User: The target is an anti-sigma factor antagonist from Streptomyces.

Target sequence: MIGDEPVVTTTTHDDVTVIRLRGNIDEDSTPVLAGFLTEAATGGPPRTVVDLSRTRFADSSVLHVLLDAQQAHAAAGTALVLAGPLQVAVRRLFEVTGTASAFRMADSLETARTC

Starting nanobody, numbered sequentially along its chain: EVKLVESGGGLVQPGGSLRLSCAASGFTSGNSGGGWYRQTPGKQRDLVADISLMGRLNYGDSVKGRFTISRDNTKNTVYLQMNSLKPEDTAVYYCARTDYGYGGPETYWGQGTQVTVSS

Structure prediction before any mutation:
């Protein structure tokens, strides 16, 4: 079931922007996720972490947004890191699409802040 | 269907205060940024104040220290508190709000609200 709480939230602390994805993320949420990622890449601190540890489900539209964000961060000279641990459906998305190697991934938010 | 409801303008004496509101409905996302721009006849719209999607504040130089922008995401509303108003602040004030829908971000403009500071 799609949750009724905010599914995309952000915080900025110690020169890291953390964007947290909670629950089921689908095309209703991907435009705002893209907005946060664009702002983080071009106007934010030098590191952006997308915390996927509480994401139960993500579809291919989320993946497309993350790939675009990787390109935008690279162009801006800012770092983008995806933080796990990944729940099963999200791990499967990366496996089926073969896209995990496109991203810098960390097994925790703590590691993602510094790696 | 996106709708913007602007309110709060009017006539005020120099030194007075007004509070503008811009409530949005029909947005795809519950989170949005927005801002206020003003225009006098024959000129381009100038930024007054903006609050970004992530909550960053930006003000035009002529209003810093006198105007405060804020938002209430639960009501999908942005507010502009205008203090110490001057005759030079007389203009039509337009709310601009961005919705993050399927075709990417799309900016919507309000119909404009007259603010008149009578000297």
């Amino acid at each position: 079931m799609i949750g009724d709480e905010p599914v995309v939230t952000t915080t900025t602390h110690d020169d890291v922007t953390v964007i947290r994805l909670r629950g089921n993320i689908d095309e209703d949420s991907t435009p705002v996720l893209a907005g946060f990622l664009t702002e983080a890449a071009t106007g934010g601190p030098p590191r952006t972490v997308v915390d996927l540890s509480r994401t139960r489900f993500a579809d291919s539209s989320v993946l497309h947004v993350l790939l675009d964000a990787q390109q935008a961060h690279a162009a801006a000279g800012t770092a983008l890191v995806l933080a796990g641990p990944l729940q099963v459906a999200v791990r499967r998305l990366f496996e089926v699409t073969g896209t995990a190697s496109a991203f810098r991934m960390a097994d925790s938010l703590e590691t993602a802040r510094t790696c | 269907e996106v709708k913007l409801v602007e309110s709060g303008g009017g006539l005020v004496q120099p030194g007075g205060s007004l509070r503008l509101s811009c409530a949005a409905s029909g947005f795809t996302s519950g989170n949005s940024g927005g801002g206020w721009y003003r225009q006098t006849p024959g000129k381009q719209r100038d930024l007054v104040a903006d609050i970004s999607l992530m909550g960053r504040l930006n003000y035009g130089d002529s209003v810093k220290g006198r105007f405060t922008i804020s938002r209430d995401n639960t009501k999908n509303t942005v507010y502009l508190q205008m203090n110490s108003l001057k005759p030079e602040d007389t203009a039509v004030y337009y709310c601009a709000r961005t919705d993050y829908g399927y075709g990417g971000p799309e900016t919507y403009w309000g119909q404009g609200t007259q603010v008149t500071v009578s000297s």

Reply: The structures and the effects on binding described here are all computed predictions, not measurements.

User: The first mutant makes two edits in the nanobody's CDR2, L53V and R56Q. L53 rests on the target's helix at V32, G35 and F36, while R56 forms a salt bridge with target E39 and a hydrogen bond to the G43 backbone. What happens?

Reply: This mutant is expected to be a much weaker binder, so the starting design remains the parent, the best design so far. No reliable bound arrangement emerges. Shortening the leucine or removing the positive charge could each be responsible.

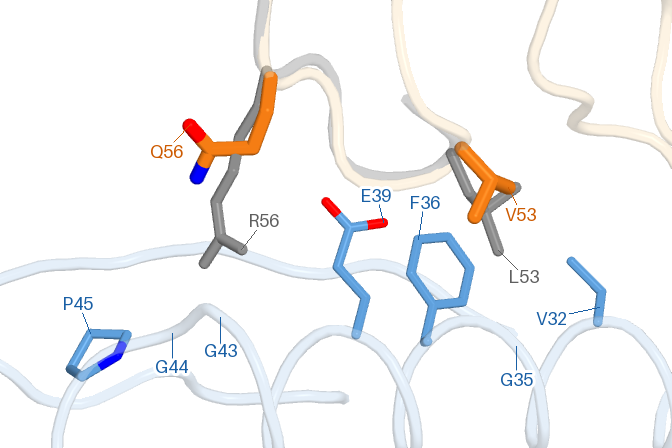
L53V and R56Q overlaid on the parent's pose near target V32, F36 and E39, with old side chains gray, new ones orange and target residues blue. Each close-up shows one of several predicted models, with close polar atoms joined by dashes; the text goes by what most predictions agree on, which may be fewer bonds.

User: What about N31I in CDR1 with Y102R in CDR3? N31 only grazes target V8, V32 and F36, and Y102 lies against target E27.

Reply: The pair is predicted to boost binding, and both edits enter the parent. I31 meets target F36, R102 makes a salt bridge with target E27, and binder R56 gains contact with target E39. Nonpolar packing and charge pairing may both help, though their shares cannot be separated.

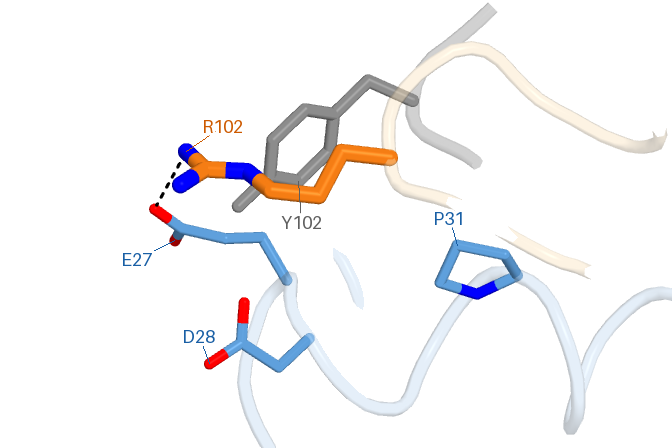
Y102R beside target E27, D28 and P31.

User: In CDR3, Y100 covers target P31, V32 and G35, while G101 hardly reaches P31. How do Y100I and G101M fare?

Reply: They are predicted to diminish binding sharply, and the parent stays. The mutant has no dependable placement on the target. It may miss the broad aromatic ring, or the loop may not accommodate methionine.

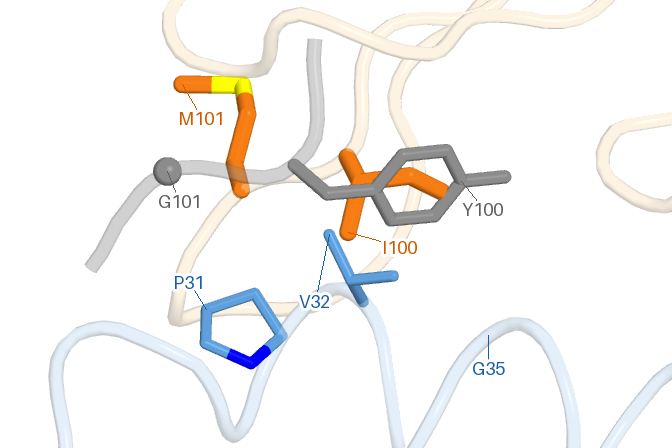
Y100I and G101M near target P31, V32 and G35.

User: And R56S alone? The arginine lies against target E39 and G43, hydrogen-bonding to both backbones and pairing with the glutamate's charge.

Reply: A much weaker binder is expected, so R56 is kept. No convincing complex forms in the prediction. Serine is short and neutral, which suggests that this site depends on arginine's reach, its charge or both.

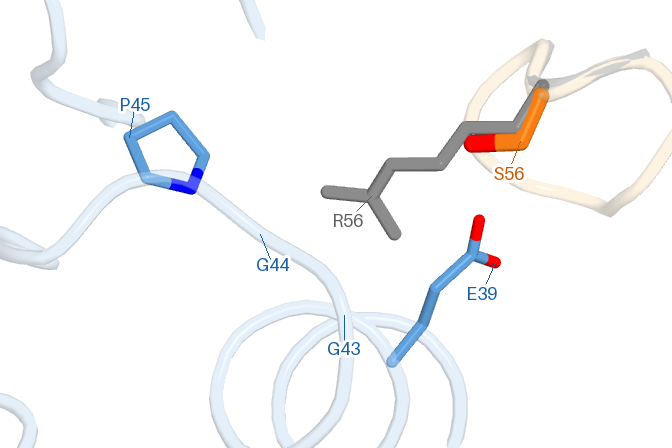
R56S superimposed on the parent's pose beside target E39 and G43.

User: Suppose L53I comes with R102Y. L53 touches target V32, G35 and F36, and its backbone hydrogen-bonds to E39. R102 pairs with target E27.

Reply: That combination is predicted to diminish binding and is dropped. I53 keeps G35 and F36 but loses V32 and the backbone bond, while Y102 touches E27 without a salt bridge. Binder M54 also slips from target T17 and A40 toward T10. Isoleucine's branch near the backbone may fit poorly, but either edit could carry the cost.

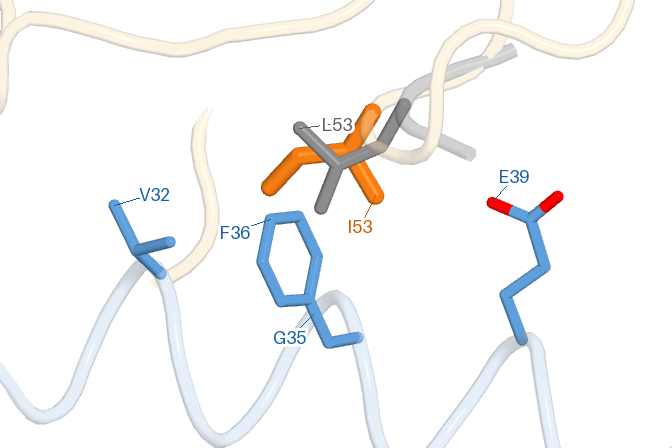
L53I against target V32, G35, F36 and E39.

User: What comes of R56L with Y100F? R56 holds target E39 and G43, and Y100 spans target P31, V32 and G35.

Reply: Predicted binding falls steeply, and neither edit is kept. Where the mutant would sit is uncertain. Phenylalanine removes only a hydroxyl, so the lost arginine is the likelier cause, given the result for R56S.

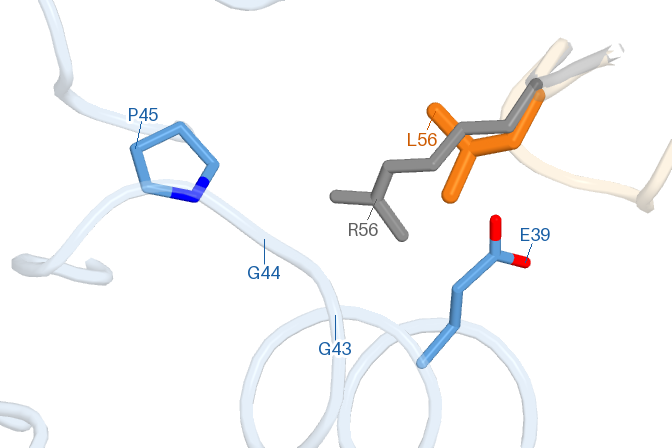
R56L overlaid on the parent's pose near target E39 and G43.

User: What does R102N do by itself, replacing the arginine that pairs with target E27?

Reply: The mutant is expected to be a weaker binder, and the parent keeps R102. Asparagine only brushes target E27 and P31, and binder L53 loses its V32 contact and its bond to E39. A long, positive side chain probably suits this acidic loop better than a short, neutral one.

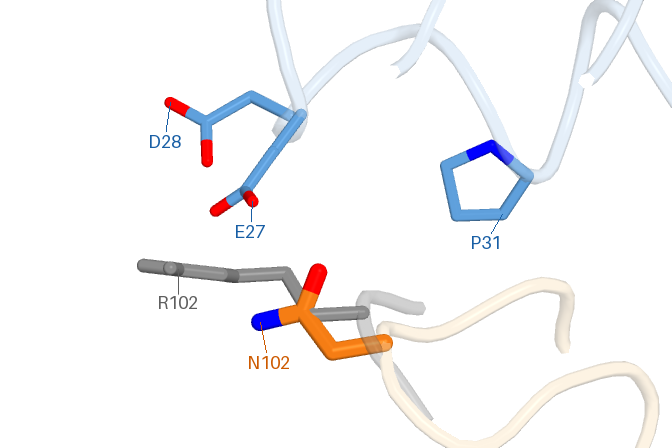
R102N near target E27, D28 and P31.

User: How about L53P, where the leucine sits on target V32, G35 and F36 and bonds to E39 through its backbone?

Reply: Proline is predicted to diminish binding, so leucine stays. P53 holds only G35 and F36, and binder R56 and Y100 each give up some contact. Proline has no backbone NH to donate, which likely explains the missing bond to E39.

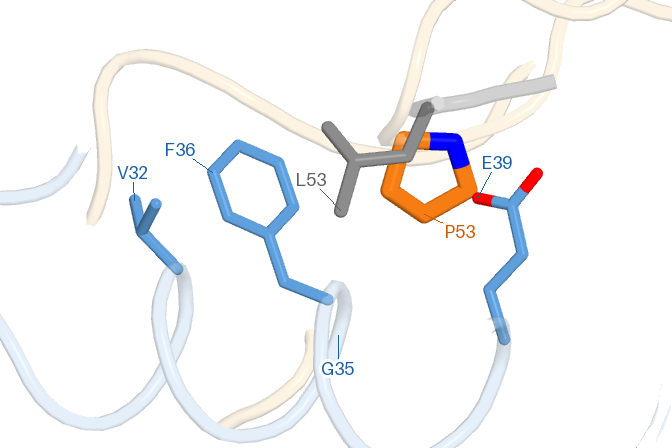
L53P beside target V32, G35, F36 and E39.

User: In CDR1, G30 has no consistent contact with the target. What does G30Y do?

Reply: It is expected to make a stronger binder and joins the parent. Y30 settles against target V32, and binder S29 gains a hydrogen bond to the backbone of target D28. The ring probably covers nonpolar surface that glycine cannot reach.

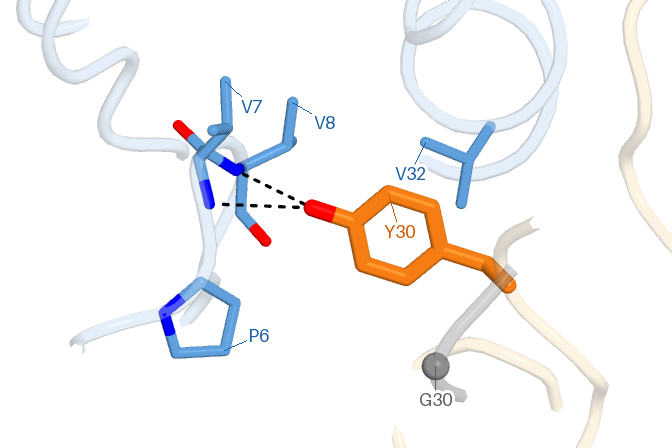
G30Y near target P6, V7, V8 and V32.

User: Consider G101L with R102Y. G101 skims target P31, and R102 now forms salt bridges with both target E27 and D28.

Reply: Predicted binding is essentially unchanged, so the parent stands. L101 still only skims P31, and Y102 grazes target T30 and P31, with both salt bridges gone. Binder I31 gains packing against target V32 and F36, which may compensate, but the contacts do not fully explain the tie.

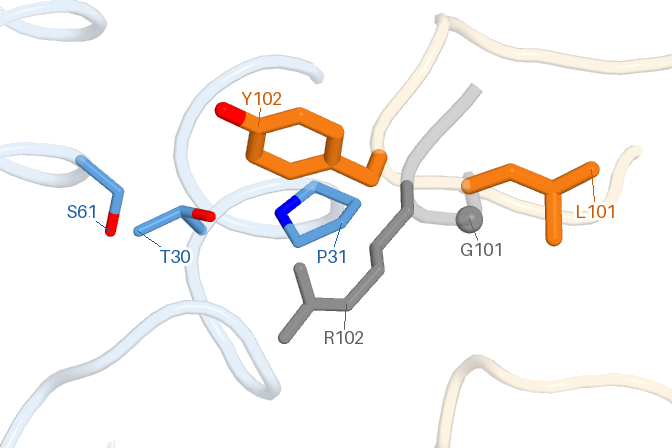
G101L and R102Y near target T30, P31 and S61, with the parent laid onto the mutant's pose.

User: And Y30D with R56K? Y30 lies on target V32, while R56 pairs with target E39.

Reply: A weaker binder is expected, and both edits are discarded. D30 makes no lasting contact, K56 scarcely reaches target E39 and G43, and binder S29 loses its hydrogen bond. Positive charge alone may not replace arginine's geometry, though losing the ring could also account for the drop.

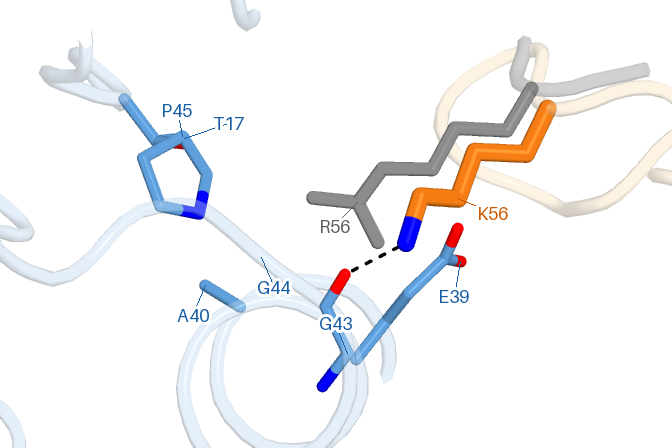
R56K beside target E39, A40 and G43.

User: What does L53P do in the parent that carries Y30? The leucine still meets target V32, G35, F36 and E39.

Reply: Again it is predicted to diminish binding and is left out. The pose shifts, P53 retains only G35 and F36, and binder Y100 loses target P31 and V32. Proline's drawbacks seem to persist in this background.

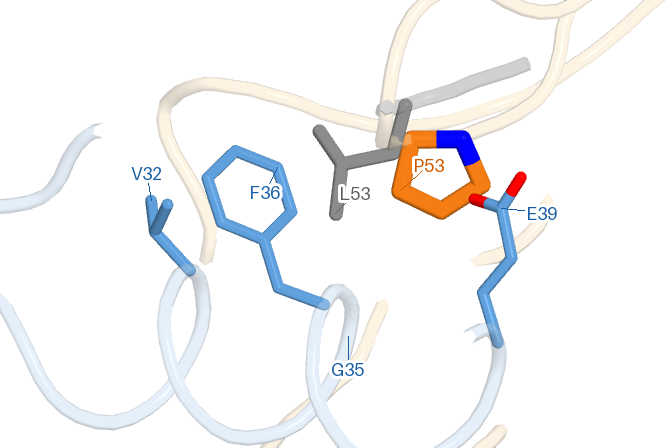
L53P in the Y30 background, near target V32, G35, F36 and E39.

User: What if L53Q replaces that same leucine against target V32, G35 and F36?

Reply: The mutant is expected to be a far weaker binder, so L53 remains. Glutamine touches G35 and F36 and hydrogen-bonds to the V32 backbone, but the bond to E39 disappears. The new bond apparently cannot repay the cost of placing a polar amide on a nonpolar patch.

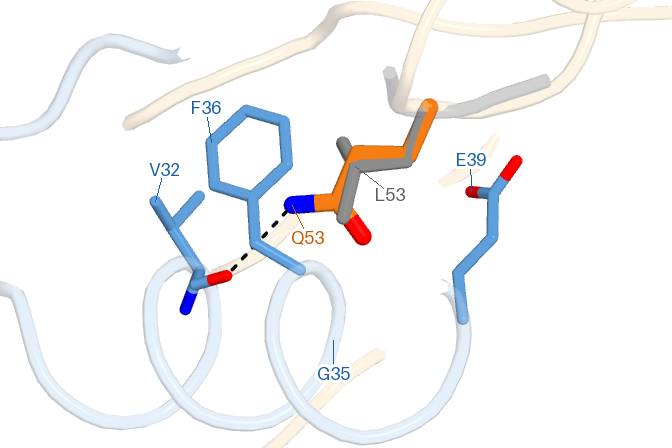
L53Q against target V32, G35, F36 and E39.

User: Its CDR2 neighbour M54 nestles among target T17, F36, E39 and A40, with a backbone hydrogen bond to E39. How does M54Y fare?

Reply: It is predicted to diminish binding greatly, and the parent is retained. Y54 touches target T10, T17, E39, A40 and G44 and hydrogen-bonds to T10 and the F36 backbone. However, the nanobody shifts, separating its Y30 from target V32 and breaking its S52 bond to target E39. The ring is probably too bulky for the original fit.

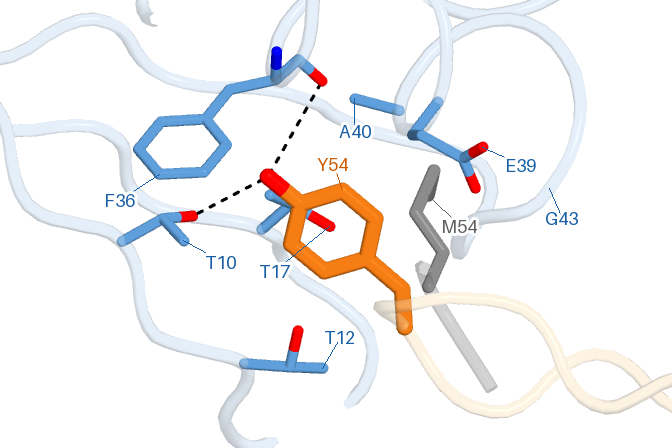
M54Y among target T10, T17, F36 and E39, with the parent laid onto the mutant's pose.

User: And M54F, in that same hollow formed by target T17, F36, E39 and A40?

Reply: A much weaker binder is expected here too, so the edit is dropped. No trustworthy binding mode appears. This points to the rigid ring, more than tyrosine's hydroxyl, as the likely problem.

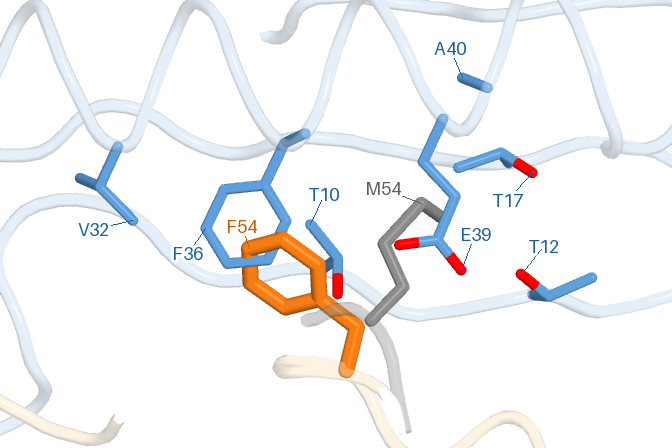
M54F superimposed on the parent's pose near target T17, F36, E39 and A40.

User: What about M54L, again replacing the methionine against target T17, F36, E39 and A40?

Reply: Leucine is predicted to boost binding and enters the parent. L54 keeps those contacts and the backbone bond and adds target T10, although binder L53 loses touch with target V32. A compact, branched side chain seems to fill the hollow without displacing the nanobody.

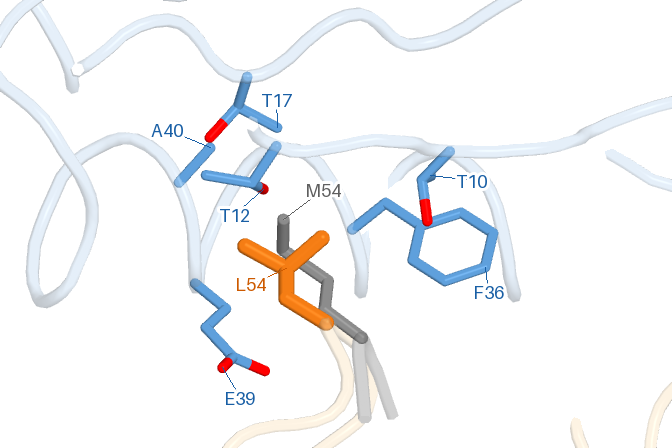
M54L among target T10, T17, F36, E39 and A40.

User: Which design is best overall?

Reply: The one carrying G30Y, N31I, M54L and Y102R. It is expected to be a far stronger binder than the starting design, with moderate confidence in its predicted interface.

Final sequence: EVKLVESGGGLVQPGGSLRLSCAASGFTSYISGGGWYRQTPGKQRDLVADISLLGRLNYGDSVKGRFTISRDNTKNTVYLQMNSLKPEDTAVYYCARTDYGRGGPETYWGQGTQVTVSS

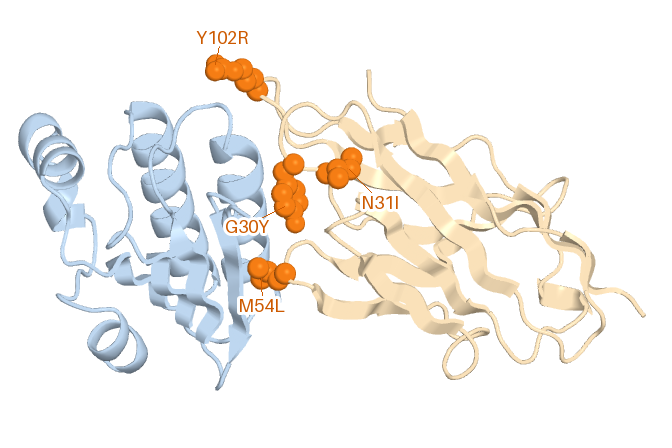
The whole final complex, with the target pale blue, the binder pale orange and side chains that differ from the start as orange spheres.

User: What does this target want from a binder?

Reply: The predictions favor a CDR2 anchored on the target's helix. Binder L53 covers target G35 and F36, and binder L54 fills the hollow beside target T17 and A40. Target E39 is held by a salt bridge from binder R56 and hydrogen bonds from S52 and the backbones of both leucines.

Around that core, they favor tyrosines at binder positions 30 and 100, over target P31, V32 and F36. Binder R102 complements target E27 and D28, although tyrosine there does about as well alongside L101. The separate value of binder I31 is unknown.

They disfavor proline or glutamine at binder position 53 and aromatic rings at 54. Every mutant that replaces R56 or Y100 is also predicted to bind more weakly, though Y100 is never changed alone.